User: The target is a Fic family protein from Betaproteobacteria, and the binder is a 68-residue minibinder.
Target sequence: MRQVSQTGDWNEWCQFFFEAIYWQAVHNLEIAQSIHALYEEMKFIFTQTLSSKHSLAVLDFVFTYPVFRNSRLSELANIPPATANRFTKALLEKGILTLKEEASGRKSALYSFDRMMKLVRV
Starting binder sequence: QSLYTPEVIKFTAEGLGIIKIGIKNKSKEEIKQLLRKFYEEKVKKASEPDNIEKMYYFLLQVVDWNMQ

Predicted complex (target, then binder):
């Protein structure tokens, strides 16, 4: 004779754990999809703001390294420092980047893409 | 479209899951090692290995931001 109530109790516990795991995976997927939606929005904005053949390379850099020094943008995107400075100033004026540290001595300015940072704080 | 295809989105979501679980009981370095192994397995089968690599670098930084 099967114990339906004991089997039902184990099924209910399994269902609870599967639902918890499922909702965590759904939440992580929603974060990743929000990043993608932000990227599509910013693709248009970066192209118009920077008006440069480098616009998509800068976009990909900012989405890969959303906290960065101007020197790292110049180095990794292979852009002259003056050009990188002009680009980050334009994005700062649009409110897309936030200045975290001004340039001083040997350190270039530090910028943050705060809309991305808000999505990935777990 | 160039960076965030369905494959890249799934990789990113799974990587975020690894970080969220690992934060509970692992060091920053242990989580980065798990992400590296995860990346190495996924990139072998990836149709877009360059974008997977970019998201791997991104996920390493998410660890840094969440584990001061």
């Amino acid at each position: 004779m099967r114990q339906v109530s004991q089997t039902g109790d184990w099924n209910e516990w399994c269902q609870f754990f599967f639902e918890a795991i499922y909702w965590q995976a759904v939440h992580n997927l929603e974060i990743a999809q929000s990043i993608h939606a932000l990227y599509e929005e910013m693709k248009f904005i970066f192209t118009q703001t920077l008006s440069s053949k480098h616009s998509l390379a800068v976009l990909d850099f900012v989405f890969t390294y959303p906290v960065f020094r101007n020197s790292r943008l110049s180095e990794l995107a292979n852009i002259p420092p003056a050009t990188a400075n002009r680009f980050t100033k334009a994005l700062l004026e649009k409110g897309i980047l936030t200045l975290k540290e001004e340039a001083s001595g040997r350190k270039s300015a530090l910028y943050s893409f705060d809309r991305m940072m808000k999505l990935v704080r777990v | 479209q160039s960076l965030y295809t369905p494959e890249v989105i799934k990789f990113t979501a799974e990587g975020l899951g690894i970080i969220k679980i690992g934060i509970k009981n692992k060091s920053k370095e242990e989580i980065k090692q798990l992400l590296r192994k995860f990346y190495e397995e996924k990139v072998k089968k990836a149709s877009e290995p360059d974008n997977i690599e970019k998201m791997y670098y991104f996920l390493l930084q998410v660890v840094d931001w969440n584990m001061q």
Every structure and outcome discussed here is a computed prediction; none has been measured in an assay.

User: The first design pairs Ala13→Asn with Lys54→Tyr. Ala13, on the binder's helix 1, packs against the target's Asn28 and Leu29. Lys54, on helix 3, forms a salt bridge with the target's Asp60 and rests on Thr64. Which direction does predicted binding move with the two substitutions?

Model: Downward, by a large margin, so the starting design remains the current lead. The model settles on no reliable pose, so there are no new contacts to read. A likely reason is that Tyr54 cannot supply the positive charge that pairs with Asp60, while Asn13 puts a bulkier, polar group where a small one sat. The pair doesn't show which matters more.

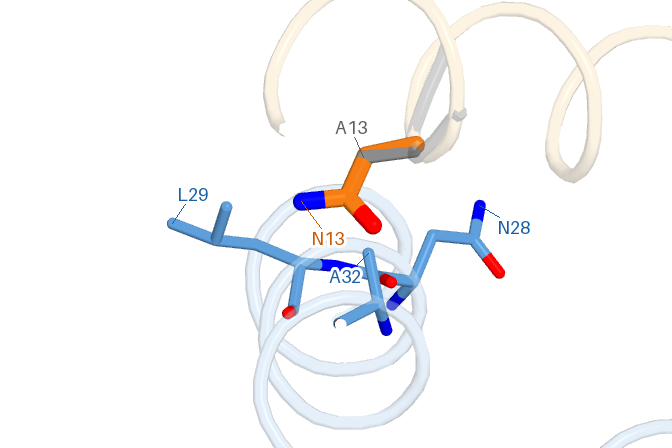
Ala13→Asn laid onto the earlier design's pose, with the old side chain gray, the new one orange and the target's Asn28, Leu29 and Ala32 blue. Throughout, dashed lines are the polar contacts of just the one model drawn; the text goes by what most predictions agree on, which may be fewer bonds.

User: Next, Gln1→Lys with Leu3→Met, both in the loop before helix 1. Gln1 only grazes the target's Tyr39 and Lys43, while Leu3 packs on Tyr39. I'm curious whether this pair leaves the target bound more firmly than the current lead does.

Model: Yes, much more firmly, according to the predictions, and both substitutions carry forward. Lys1 still only grazes the same residues, but Met3 now touches Asp60 as well as Tyr39. Elsewhere, the binder's Ser2 gains a hydrogen bond to Glu40, and Lys20 moves from Gln24 to Asn28 and Val122. Methionine's longer, flexible side chain may help it reach further, though the two changes are not separated.

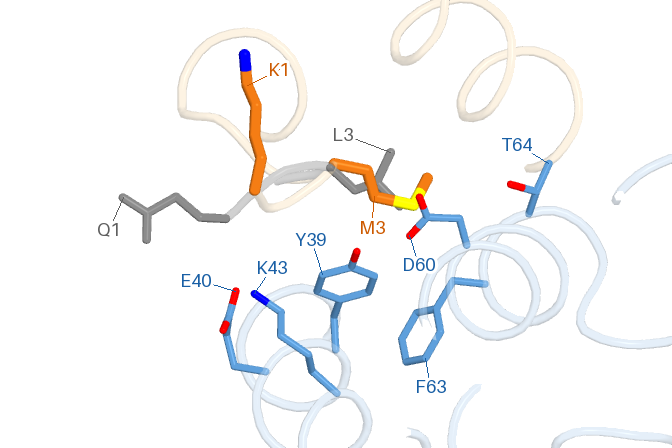
Leu3→Met and Gln1→Lys beside the target's Tyr39, Glu40, Lys43 and Asp60.

User: Now Gln61→Glu, on helix 3. Gln61's side chain hydrogen-bonds to the backbone of the target's Thr64, and it packs on Tyr65. If we introduced this substitution, should we expect the binder to improve?

Model: No, expect a steep decline; the current lead stands. The predicted complex loses its dependable pose. Glutamate is close to glutamine in size but carries a negative charge, so the charge is the likely problem.

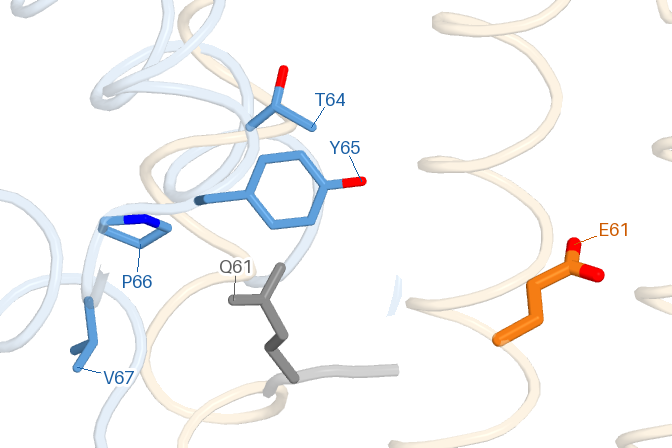
Gln61→Glu laid onto the earlier design's pose, near the target's Thr64, Tyr65, Pro66 and Val67.

User: Same position, different residue: Gln61→Asn, which keeps the amide but shortens the side chain. The hydrogen bond to Thr64's backbone and the packing on Tyr65 are again at stake. Which direction does predicted binding move?

Model: Upward, by a plain margin, and Asn61 joins the current lead. Yet the modelled contacts look thinner: Asn61 only skims Thr64, Tyr65, Pro66 and Val67. The contacts don't explain the gain. What can be said is that a neutral amide is accepted here.

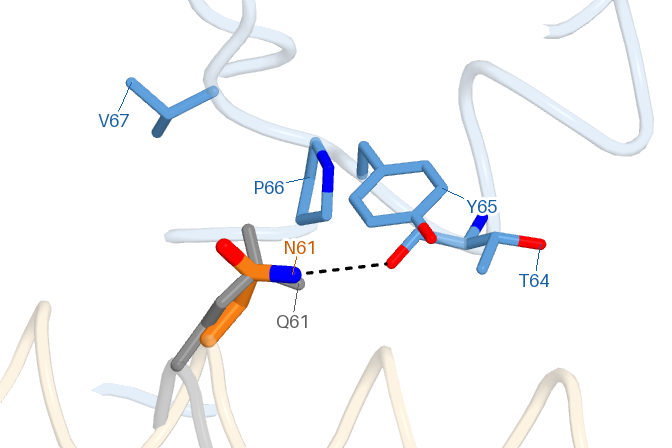
Gln61→Asn near the target's Thr64, Tyr65, Pro66 and Val67.

User: Then Ile9→Leu with Lys20→Asp, both on helix 1. Ile9 packs on the target's Ala32 and His36; Lys20 hydrogen-bonds to His27 and Asn28 and packs on Val122. Would this pair hold the target more firmly than the current lead?

Model: No, less firmly, by a plain margin in the predictions, so neither is kept. Leu9 retains Ile9's contacts. Asp20 hydrogen-bonds to Gln24 and Asn28 but no longer reaches Val122, and the binder's Ser2 comes away from Tyr39. The shorter, negatively charged aspartate is the likelier culprit, though the pair leaves that open.

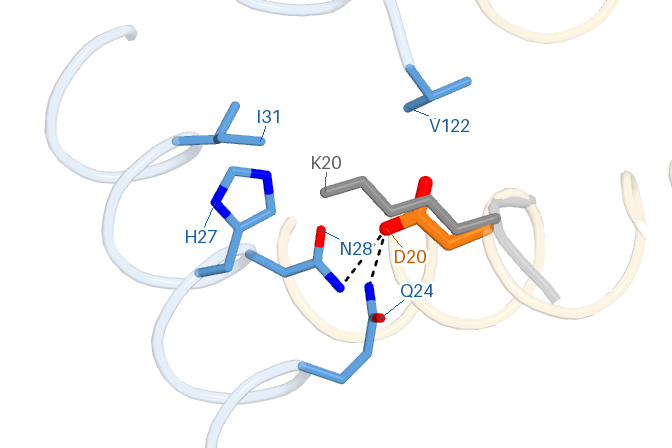
Lys20→Asp near the target's Gln24, His27, Asn28, Ile31 and Val122.

User: What about Lys20→Ser alone? The lysine's bonds to His27 and Asn28 and its packing on Val122 are what would change. If we introduced it, should we expect improvement?

Model: No, expect a large decline, and Lys20 stays. No pose emerges that can be trusted. Serine is much shorter and uncharged, so it probably can't replace lysine's reach.

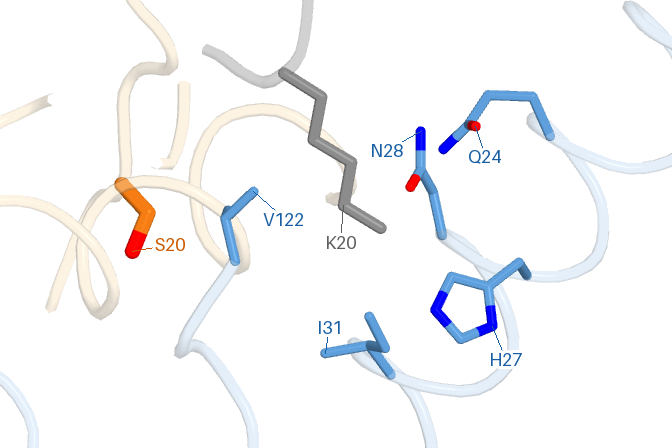
Lys20→Ser laid onto the earlier design's pose, near the target's His27, Asn28 and Val122.

User: Met55→Gly, on helix 3, is next. Met55 has no steady contact with the target. Which direction does predicted binding move?

Model: Downward, and far, so the current lead is unchanged. The model offers no convincing pose. With no contact to lose, the interface doesn't explain this; glycine's tendency to loosen helices is one possible reason.

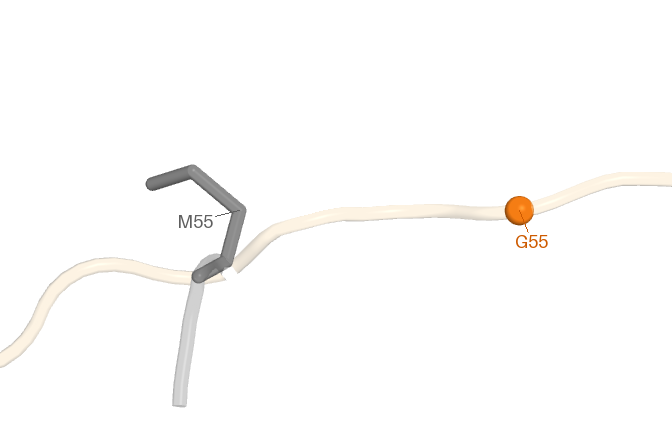
Met55→Gly laid onto the earlier design's pose, where no target residue is close enough to be drawn.

User: Now Tyr57→Asn with Asn61→Gln, both on helix 3. Tyr57 packs on the target's Tyr65, and Asn61 skims the stretch from Thr64 to Val67. I'd appreciate your insight: is the target held more firmly than by the current lead?

Model: No, about as firmly, the predictions say, and the current lead is retained. Asn57 still packs on Tyr65, while Gln61 regains the hydrogen bond to Thr64's backbone and its own packing on Tyr65. Either neutral amide appears workable at 61, though Tyr57→Asn could be masking a small difference.

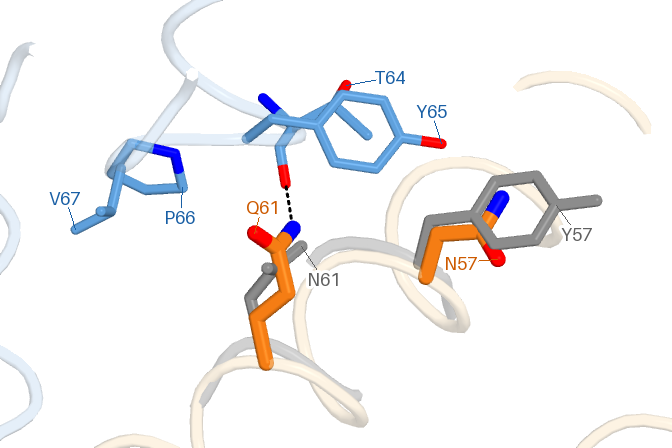
Asn61→Gln and Tyr57→Asn near the target's Thr64, Tyr65, Pro66 and Val67.

User: Back to helix 1 with Ile9→Ala and Ala13→Gln. Ile9 packs on the target's Ala32 and His36, Ala13 on Asn28 and Leu29. If we introduced both, should we expect the binder to improve?

Model: No, expect a sharp decline, and neither is adopted. The binding pose is no longer predicted with confidence. Alanine gives up much of isoleucine's greasy surface, and glutamine brings bulk and polarity to a small site; either could be responsible.

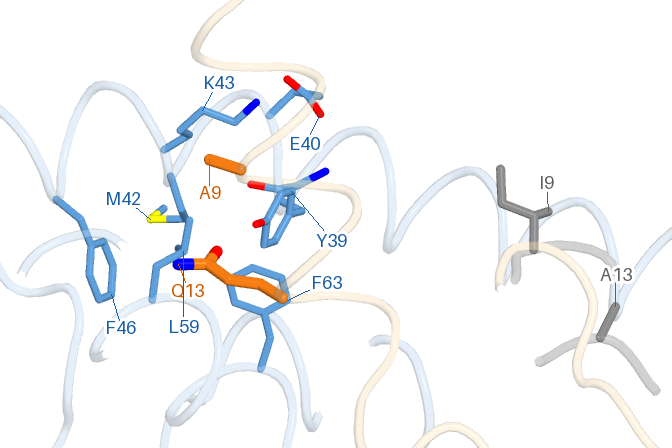
Ile9→Ala and Ala13→Gln laid onto the earlier design's pose, with target residues including Tyr39, Glu40 and Phe63 drawn.

User: Try Ala13→Gly with Lys20→Phe. Ala13 still sits on Asn28 and Leu29, and Lys20 still bonds to His27 and Asn28 and packs on Val122. Which direction does predicted binding go?

Model: Downward again, by a wide margin; the current lead holds. No pose can be relied on. Phenylalanine is large but can't replace lysine's charge or hydrogen bonds, which may be the trouble, although Ala13→Gly could contribute.

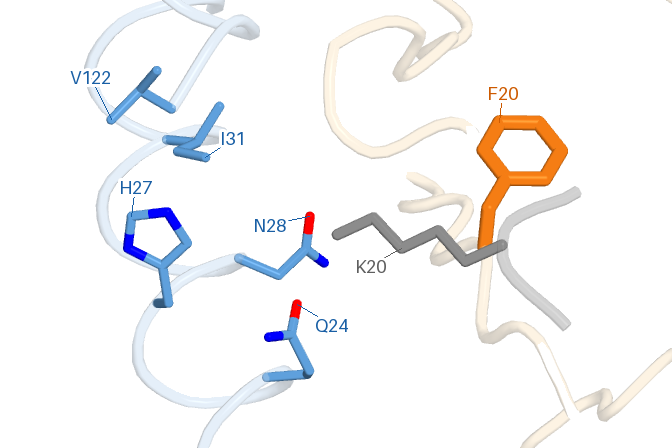
Lys20→Phe near the target's Gln24, His27, Asn28, Ile31 and Val122.

User: Next, Ile21→Glu on helix 1 with Lys42→Arg on helix 2. Neither original residue has a steady contact with the target. Is the target bound more firmly than by the current lead?

Model: Yes, more firmly, by a plain predicted margin, and both carry forward. Glu21 merely brushes Gln24, and Arg42 touches nothing steadily. Contacts this slight don't account for the gain; a charged residue may simply suit position 21 better than a greasy one if it faces water.

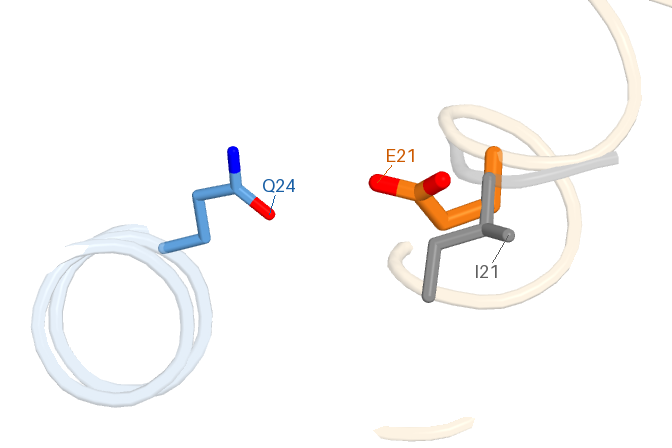
Ile21→Glu near the target's Gln24.

User: With that lead, consider Ile9→Val and Ala13→Leu. Ile9 packs on Ala32 and His36, Ala13 on Asn28 and Leu29. Should we expect improvement?

Model: No, expect a severe decline, so both originals stay. The modelled complex has no dependable pose. Valine is only slightly smaller than isoleucine, so crowding by the larger Leu13 is the more likely cause, though not an isolated one.

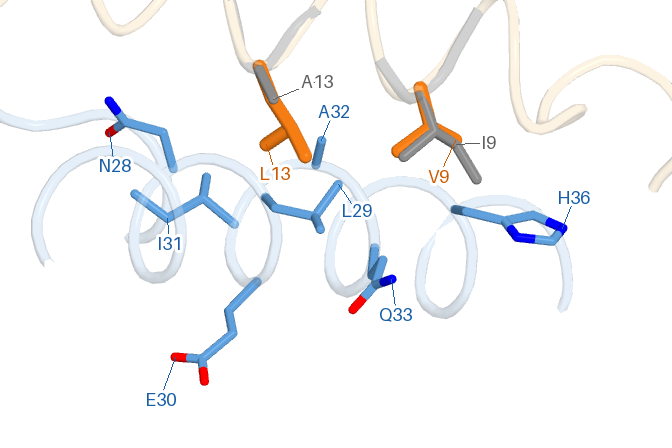
Ala13→Leu and Ile9→Val laid onto the earlier design's pose, near the target's Asn28, Leu29, Ala32 and His36.

User: Lys20→Ser deserves another look now that the lead has changed. Lys20 currently hydrogen-bonds to Asn28 and packs on Asn28 and Val122. Which direction does predicted binding move this time?

Model: Downward, by a large margin once more, and Lys20 is kept. Here Ser20's contact can be read: a hydrogen bond to Gln24, with the packing on Asn28 and Val122 gone. That fits the idea that serine is too short for this site.

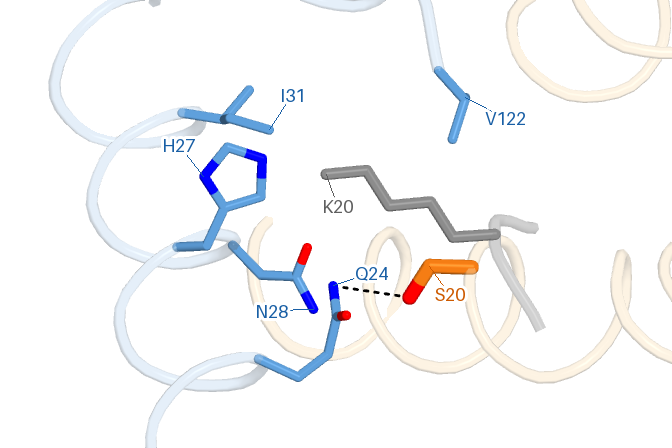
Lys20→Ser in the newer lead, near the target's Gln24, Asn28 and Val122.

User: Now Tyr4→His in the first loop with Tyr57→Phe on helix 3. Tyr4 packs on the target's Ile35, His36, Tyr39 and Phe63; Tyr57 packs on Tyr65. Would this pair grip the target more firmly than the current lead?

Model: No, far less firmly, on the predictions, and neither is retained. His4 keeps only His36, and Phe57 just grazes Thr64 and Tyr65, even as Asn61 gains a hydrogen bond to Thr64's backbone. Histidine's smaller, more polar ring probably fills the Tyr4 site poorly, but the pair isn't separated.

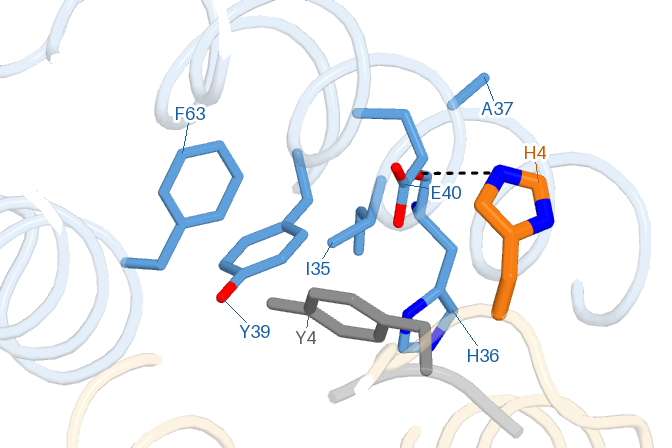
Tyr4→His near the target's Ile35, His36, Tyr39 and Phe63.

User: Then Val8→Thr on helix 1, together with Met55→Gly again. Val8 has no steady target contact, and Met55 only brushes Phe63. If we introduced both, should we expect the binder to improve?

Model: Yes, a plain improvement is expected, and both join the lead. Neither new residue touches the target steadily. Trp65 shifts from Met117 to Leu110, and Asn66 gains Met117, while Ser2 loses its bond to Glu40 and Phe58 leaves Val120. These mixed changes don't explain the gain. Nor is it clear why Met55→Gly fares differently now: both its partner and the lead have changed.

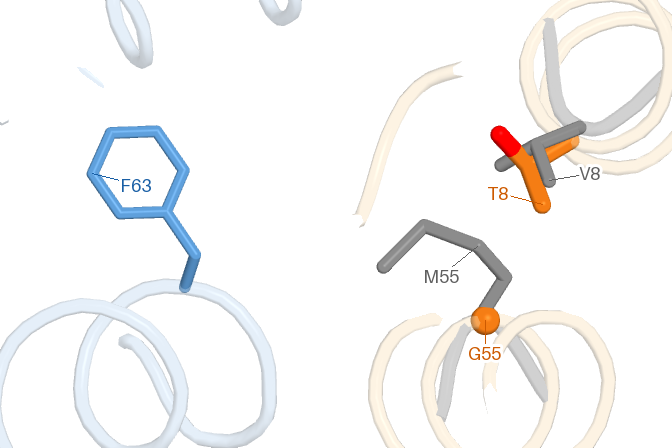
Met55→Gly and Val8→Thr, with the target's Phe63 drawn.

User: Last, Leu16→Gln on helix 1. Leu16 packs on the target's Ile31 and Val120. Which direction does predicted binding move?

Model: Downward, by a large margin, so Leu16 stays. No credible pose remains. A polar side chain in place of a greasy one between Ile31 and Val120 is the likely reason, and here a single substitution carries the whole effect.

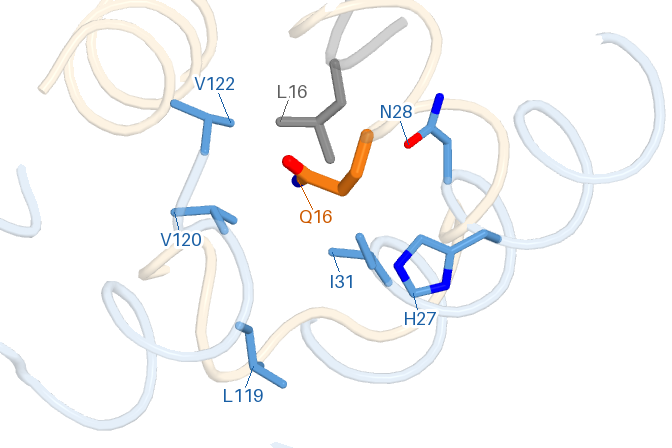
Leu16→Gln laid onto the earlier design's pose, near the target's Ile31, Val120 and Val122.

User: So which design is the overall best?

Model: The one carrying Val8→Thr and Met55→Gly, on top of Gln1→Lys, Leu3→Met, Ile21→Glu, Lys42→Arg and Gln61→Asn. It is predicted to bind far better than the starting design.
Final binder sequence: KSMYTPETIKFTAEGLGIIKEGIKNKSKEEIKQLLRKFYEERVKKASEPDNIEKGYYFLLNVVDWNMQ

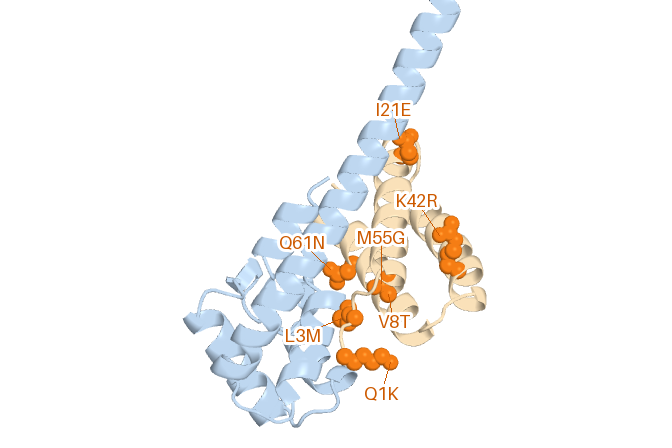
The whole final complex, target pale blue and binder pale orange, with the side chains that differ from the start as orange spheres.

User: What does this target want from a binder?

Model: The predictions favor a greasy face on helix 1 that ends in a positive charge. Leu16 should stay hydrophobic against Ile31 and Val120, and Lys20 should stay long and positively charged beside Asn28 and Val122: serine fails there twice, and aspartate and phenylalanine fail in pairs. Ile9 and Ala13 are best left alone. Every pair that changes them does worse, though neither is tested by itself.

In the first loop, the predictions favor Met3 and an aromatic Tyr4 around Tyr39 and Phe63, again with the doubt that comes from paired changes.

On helix 3, Lys54 pairs with Asp60, and position 61 favors a neutral amide, asparagine or glutamine, over glutamate's negative charge. Phe58, Val62 and Trp65 cover the target's greasy patch, including Pro66, Val67 and Val120, while Asn66 hydrogen-bonds to the backbone of Met117 and Val120. These four are never varied, so their importance is inferred from contacts alone.

What to avoid, then, is polarity at Leu16, a short side chain at Lys20 and a negative charge at 61. Positions with little contact still matter: Met55→Gly falls far behind in one setting and belongs to a better design in another, so such changes need retesting whenever the lead changes.